# Editing a nanobody against an S1 RNA binding domain-containing protein

The target is an S1 RNA binding domain-containing protein from Actinomycetes.

Target sequence: MDEYAWPAGPEVPEPEAVRRSWAETVVALPVGSHVGGEVIGRQRFGVFIRVEGISNAVALAEITAMPRGMELPPLGAHVEGTVIDHAHHNHQVKIRLPV

Starting nanobody, numbered sequentially rather than by an antibody scheme: EVQLVESGGGVVQPGGSLRLSCAASGFTLSDYDMYWYRQAAGIERELIAAIYSGGSTSYVDSVKGRFTISRDNSENTMYLQMNSLRAEDTGLYYCARIDFSPDSWSPSDNSIWGQGTLVTVSS

Folding the sequences together gives this model.
């Protein structure tokens, strides 16, 4: 599935819940840790991921954090990556995808 | 009130270097993820580099090893050091604050762009 979409639907965490859980998310997902999850949003700049195993955590893998030549994972795909930063202002975990 | 201003573009020979600046006003630059994009004539803007609020950096492969994004929080300014420039790097370079917050899943609601600074790589 090659479509582009902003995160939407019942599987997307509510924004307020993401914000309320942010401190716990940062503790659970330190920089360097492994994460897995499902692609819930897909744009030319990257993919949004619902982090598995942690309630109300959203990650973003941008094309700058993907191997060259990798096609963007489709909506619904499972991806795994490594935490590279925490965006405290908007409560997103930034991740890098492996080759 | 919120503004990004690029500078430092110019004409340079292949293999040369330039340092671009992005001065931010109206917000604290280090509170946000910041980006460099470039646009060649007739082509859509492409993301080339990011510096995240926590200080980590990422690059597309075509510039990795040649370009370095950085910031000086005391000057509220972001930089792009471009080394080993090639003709394909010619284009208009923009800095951007793009916000993908859970409160807004669309960057168009929160995107701030500069006017761009032109880089021409030619002999």
């Amino acid at each position: 599935m090659d479509e582009y979409a902003w995160p939407a639907g019942p599987e997307v965490p509510e924004p307020e819940a993401v914000r309320r859980s942010w401190a716990e998310t940062v503790v659970a997902l330190p920089v360097g840790s492994h994460v897995g999850g499902e692609v819930i949003g897909r744009q030319r700049f990257g993919v949004f991921i619902r982090v598995e195993g942690i309630s109300n955590a959203v990650a973003l893998a941008e094309i700058t954090a993907m191997p060259r030549g990798m096609e963007l994972p489709p909506l619904g795909a499972h991806v795994e990556g490594t935490v590279i930063d925490h965006a405290h202002h908007n409560h997103q975990v930034k991740i890098r995808l492996p080759v | 009130e919120v503004q990004l201003v690029e500078s430092g573009g110019g004409v340079v020979q292949p293999g040369g270097s330039l340092r671009l600046s992005c001065a931010a006003s109206g917000f604290t630059l280090s509170d946000y993820d910041m980006y460099w994009y470039r646009q060649a004539a007739g082509i859509e803007r492409e993301l080339i580099a990011a510096i995240y609020s926590g200080g980590s950096t990422s690059y597309v492969d075509s510039v990795k090893g040649r370009f370095t994004i950085s910031r000086d929080n005391s000057e509220n300014t972001m930089y792009l050091q471009m080394n080993s420039l090639r003709a394909e790097d010619t284009g208009l370079y923009y800095c951007a604050r793009i916000d993908f917050s859970p409160d807004s899943w669309s960057p168009s609601d929160n995107s701030i762009w500069g006017q761009g600074t032109l880089v021409t790589v030619s002999s």

Every structure and every effect on binding here is a computed prediction, not a measurement.

## Mutant 1

With the starting nanobody as the reference, what do F100N and P107G in CDR3 do?

Computed binding goes up. N100 keeps phenylalanine's contacts with target F45 and F48 and its backbone hydrogen bond to Q92. Its amide also bonds to target N90, which binder D99 releases. G107 gives up proline's contact with target W6. Neither edit can be credited alone, and both enter the reference.

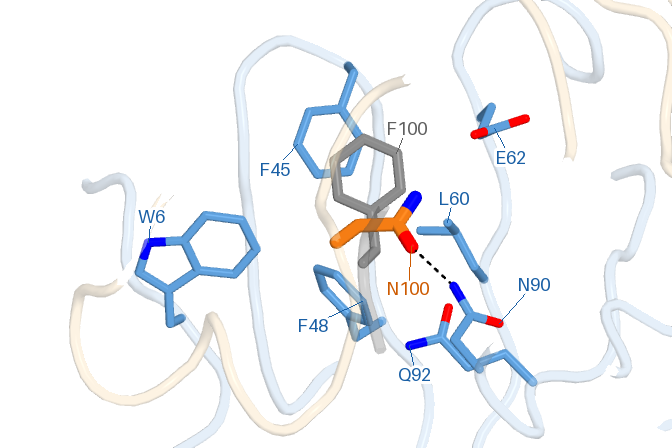
F100N near target F45, F48, N90 and Q92, with the old side chain gray, the new one orange and target residues blue. Throughout, dashed lines are the polar contacts of just the one model drawn; the text follows the consensus of the predictions, so the two can differ.

## Mutant 2

What follows from G107S in CDR3?

The predicted effect is negative. Neither residue holds a lasting contact with the target, so contacts do not explain the loss. The loop may prefer a backbone shape that glycine adopts more easily. G107 stays.

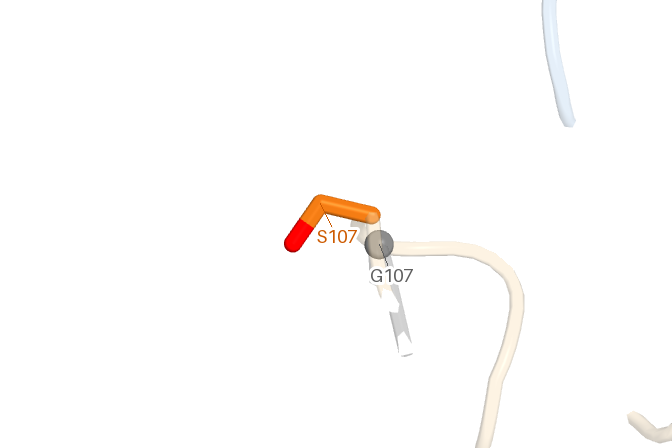
G107S, with no target residue near enough to draw.

## Mutant 3

How does S56G in CDR2 fare alongside P102I in CDR3?

The pair is predicted to diminish binding. Binder position 56 loses its hydrogen bonds to target D85 and the I84 backbone, while I102 keeps target P15 and reaches V18. The lost bonds may outweigh the added nonpolar contact. The reference is unchanged.

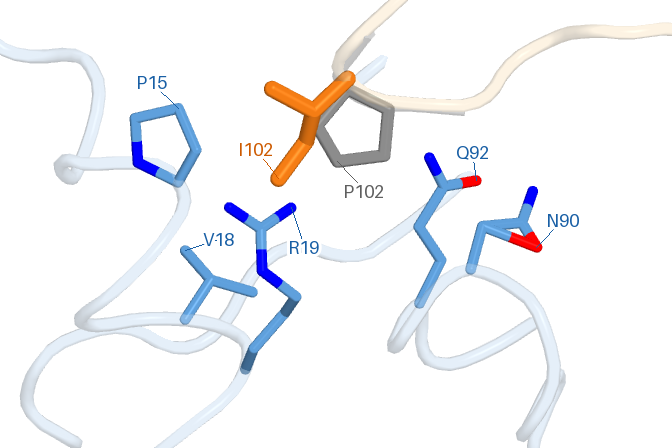
P102I near target P15, V18 and R19.

## Mutant 4

What happens when S104D places a negative charge in CDR3?

Computed binding goes down. Serine only grazes target W6, and aspartate finds no stable partner. A carboxylate near the interface may shed water without gaining anything in return. S104 remains.

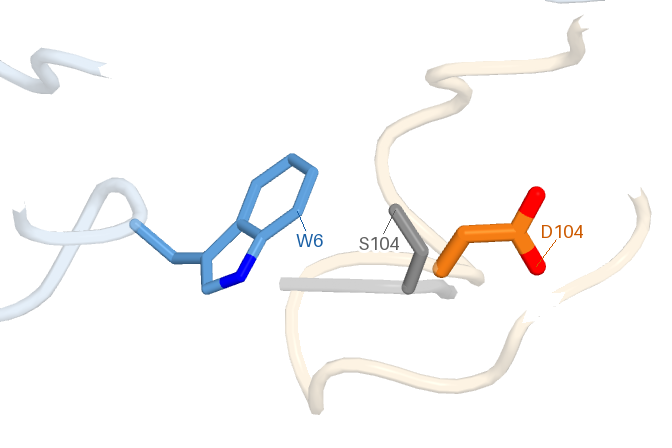
S104D beside target W6.

## Mutant 5

How does the interface respond to S56Y in CDR2?

This edit is expected to enhance affinity greatly. Serine's hydrogen bonds to target I84 and D85 disappear, and tyrosine rests against I84, while binder S58 gains a hydrogen bond to target T64. Covering a hydrophobic side chain seems worth more here than polar bonds for which water competes. Y56 joins the reference.

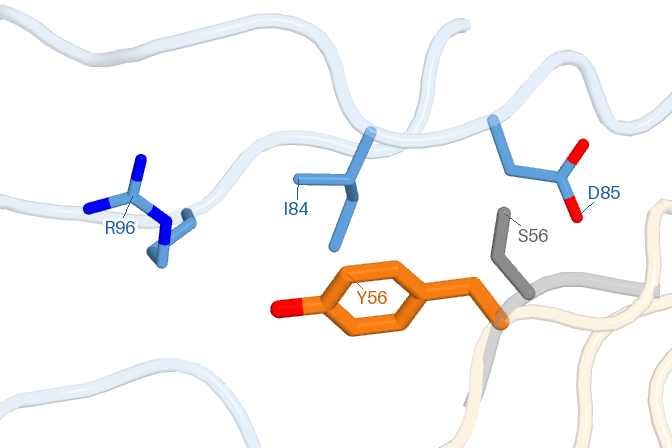
S56Y near target I84, D85 and R96.

## Mutant 6

What comes of combining D31Q in CDR1 with Y52K in CDR2?

The result is a large predicted loss. K52 forms a salt bridge with target E62 but loses I84 and sits against K94, possibly meeting charge repulsion. Q31 lacks the backbone hydrogen bond to target H89, and binder Y35 loses its bond to target K94. Either edit could be responsible, and neither is kept.

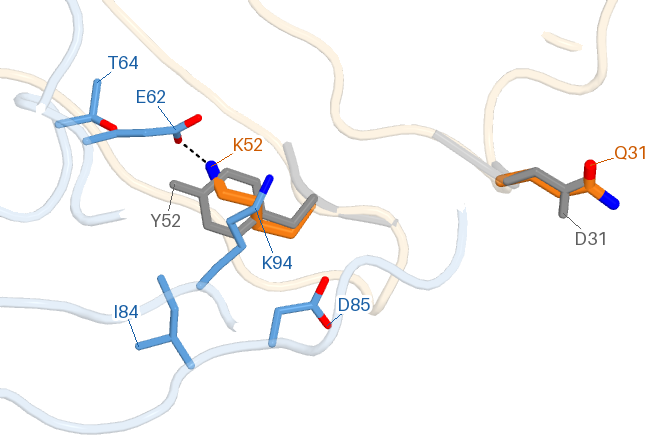
Y52K, made with D31Q, near target E62, D85 and K94.

## Mutant 7

What if Y52V and P102A shrink side chains in CDR2 and CDR3?

Computed binding is about the same. Of tyrosine's target partners, E62, I84, D85 and K94, valine keeps only D85, while A102 still meets target P15. New contacts from binder Y56 to target R96 and from binder Y59 to target T64 may compensate. The ring at 52 appears dispensable, though the reference stands.

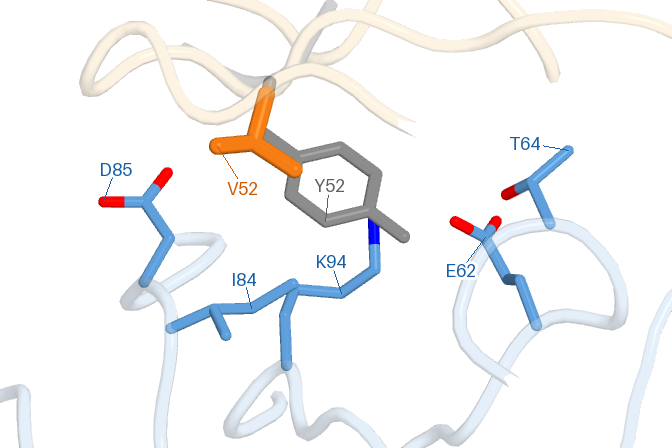
Y52V near target E62, I84, D85 and K94.

## Mutant 8

What does removing a CDR3 charge with D99N do?

The predicted effect is neutral. D99 only brushes target W6, and N99 has no persistent partner, consistent with a peripheral role. Next door, binder N100 trades its hydrogen bond to target N90 for contact with L60. D99 is retained.

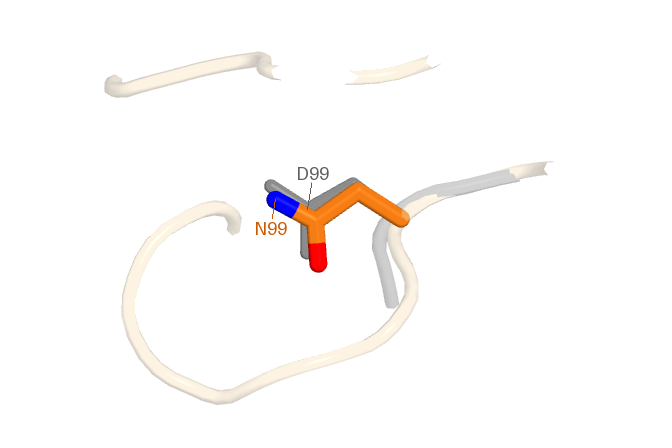
D99N, with no target residue within drawing range.

## Mutant 9

How do Y35S in CDR1 and Y52Q in CDR2 act together?

They are expected to reduce affinity sharply. Y35 hydrogen-bonds to target E62 and K94, whereas the shorter serine reaches neither. Q52 bonds to both, apparently without making up the difference. Since mutant 7 tolerates losing Y52, Y35S is the likelier cause, though it is not isolated. Both edits are dropped.

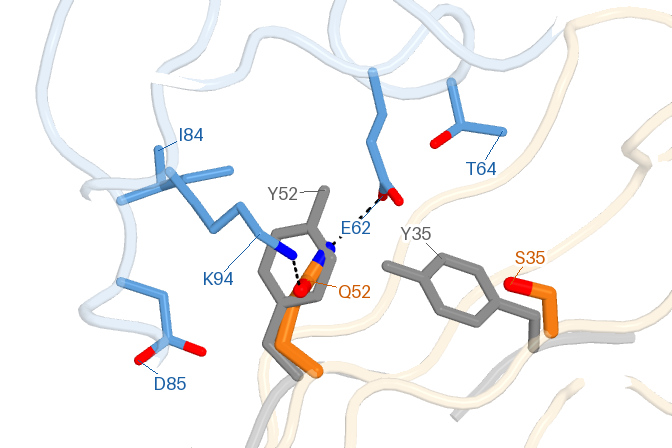
Y52Q, made with Y35S, near target E62, D85 and K94.

## Mutant 10

What is the effect of D31H and Y35T, both in CDR1?

Computed binding goes down. T35 loses the bonds to target E62 and K94, and H31 only skims target H89, without the earlier backbone bond. This again suggests that tyrosine's reach matters at 35, although D31H may contribute. The reference holds.

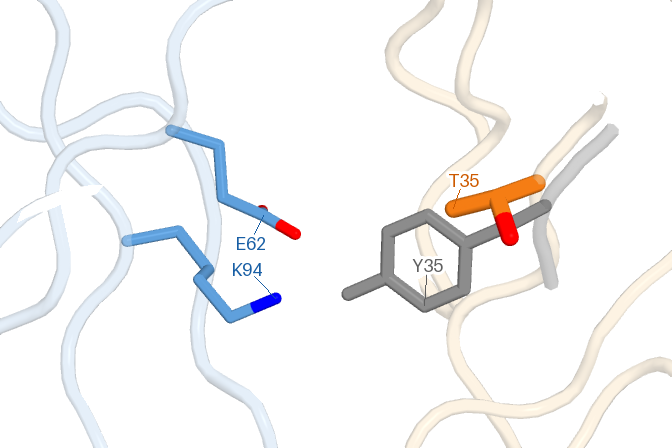
Y35T near target E62 and K94.

## Mutant 11

What happens when Y56S in CDR2 accompanies D103W in CDR3?

The predicted effect is strongly negative. W103 lies against target P15, V18 and V58, where aspartate has no lasting contact, and S56 recovers its hydrogen bonds to target I84 and D85. Undoing mutant 5 could account for the loss, leaving tryptophan's own effect unknown. Neither edit carries forward.

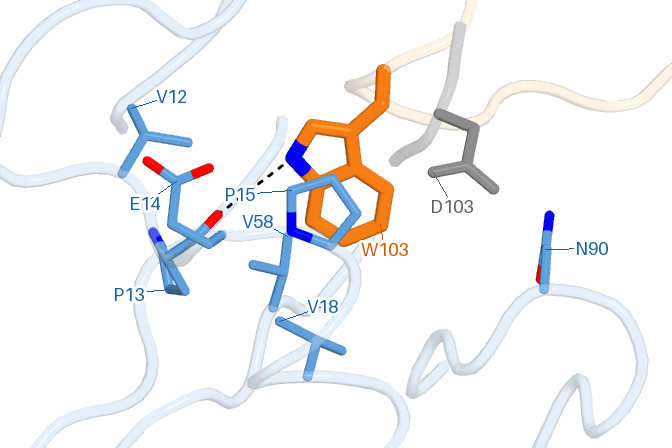
D103W near target P15, V18 and V58.

## Mutant 12

How does Y56N in CDR2 fare by itself?

It is predicted to diminish binding greatly. Like serine, asparagine hydrogen-bonds to target D85 and the I84 backbone, but tyrosine's packing against I84 is gone. This supports the inference that a broad ring suits the site better than a small polar group. Y56 stays.

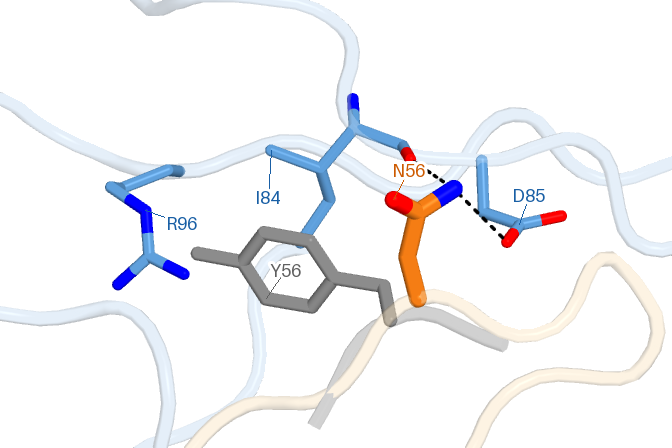
Y56N near target I84, D85 and R96.

## Mutant 13

What results from pairing Y56K in CDR2 with D103W in CDR3?

A large predicted loss follows. The mutant cannot be placed reliably on the target, so its contacts are unknown. Removing the ring from target I84 is a plausible cause, as in mutant 12, but W103 may share responsibility. Both edits are discarded.

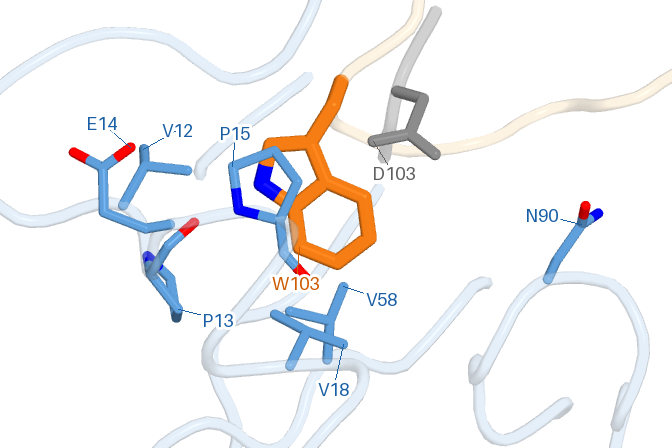
D103W laid onto the reference's pose, near target P15, V18 and V58.

## Mutant 14

What does lengthening a CDR2 side chain with S58Q do?

Computed binding goes down steeply. Glutamine touches target T64, A65 and I84 but lacks serine's hydrogen bond to T64. A short hydroxyl probably fits better, and glutamine may also disturb binder Y56, which now bonds to target R96. S58 remains.

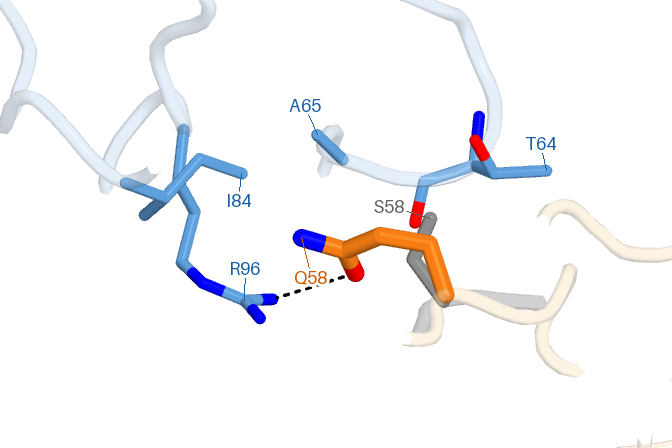
S58Q near target T64, A65, I84 and R96.

## Mutant 15

How does Y52V in CDR2 behave with N100G in CDR3?

The pair is expected to reduce affinity substantially, and no dependable bound structure emerges. Glycine removes the side chain that meets target W6, F45 and F48 and bonds to N90. Because mutant 7 tolerates Y52V, suspicion falls on N100G or the combination. The reference is unchanged.

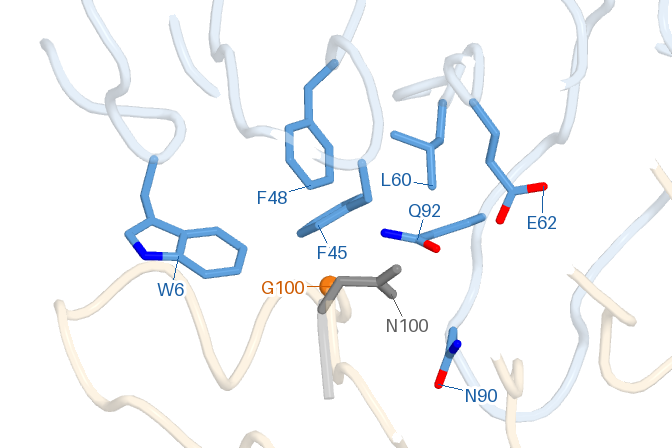
N100G near target W6, F45, F48 and N90.

## Mutant 16

What if Y52D and S58D both add acids to CDR2?

The predicted loss is large, and the nanobody's placement is too uncertain to assign contacts. In the reference, position 52 faces target E62 and D85, so charge repulsion is plausible. Replacing the S58 hydroxyl that bonds to target T64 may also cost. Neither edit is adopted.

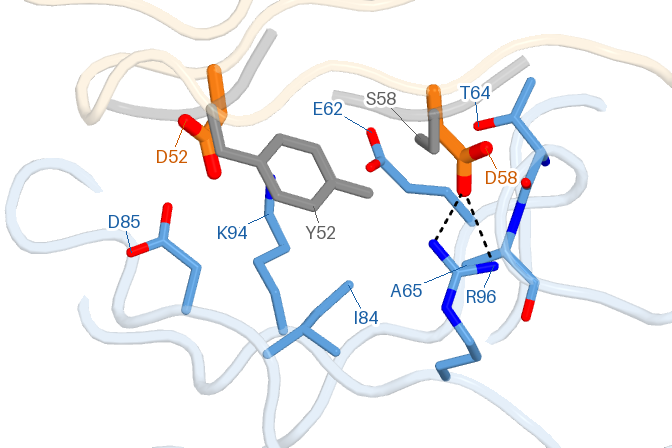
Y52D and S58D near target E62, T64, D85 and R96.

## Mutant 17

What do Y52T in CDR2 and N110F in CDR3 produce?

They are predicted to boost binding. T52 gives up target E62, I84 and K94 but hydrogen-bonds to D85, a natural partner for a hydroxyl. Binder position 110 has no stable target contact before or after, so any effect is presumably indirect. Binder S104 also settles against target W6. The contributions cannot be separated, and both edits are kept.

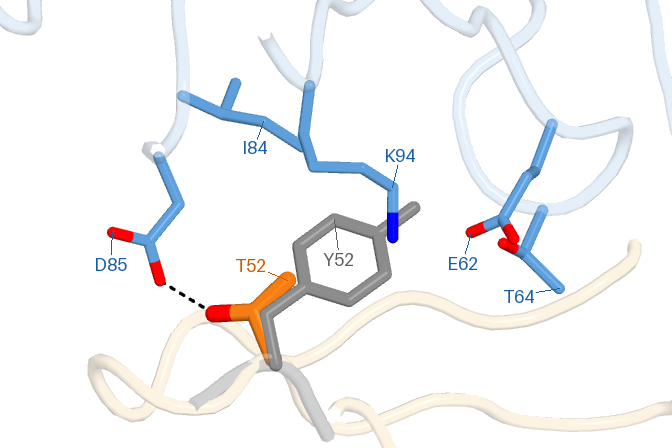
Y52T near target E62, I84, D85 and K94.

## What this target wants

Mutant 17 is the best design overall. It carries Y52T, S56Y, F100N, P107G and N110F, with a large predicted gain over the start.

Final sequence: EVQLVESGGGVVQPGGSLRLSCAASGFTLSDYDMYWYRQAAGIERELIAAITSGGYTSYVDSVKGRFTISRDNSENTMYLQMNSLRAEDTGLYYCARIDNSPDSWSGSDFSIWGQGTLVTVSS

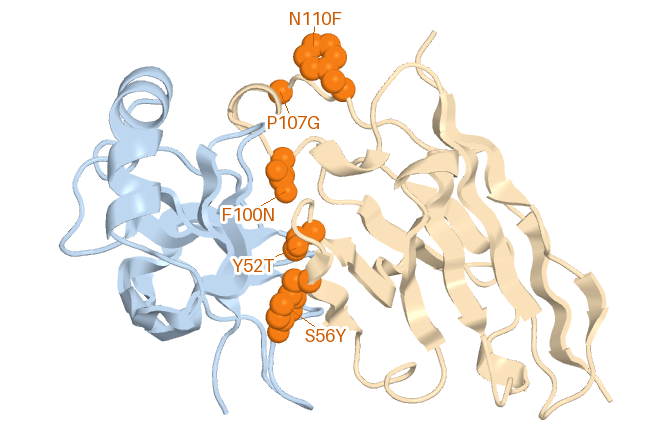
The final complex, with the target pale blue, the binder pale orange and side chains that differ from the start as orange spheres.

The predictions most clearly favor a tyrosine at binder position 56 against target I84, and a small hydroxyl at 58 for target T64. Paired edits suggest keeping binder Y35 to reach target E62 and K94, an amide at 100 beside target F45, F48 and N90, and a compact, uncharged residue at 52 near target D85. Binder W105 covers the hydrophobic patch around target W6 and F48, while binder D33 and E44 form salt bridges with target K94 and R44, though no edit tests these residues.

The predictions disfavor small polar residues at binder position 56, glutamine at 58, aspartate at 104 and serine in place of G107. Less certainly, they disfavor charge at 52 and shortened side chains at 35 or 100. Extra contacts alone do not ensure a predicted gain, and matching each side chain's size and chemistry to its site appears to matter more.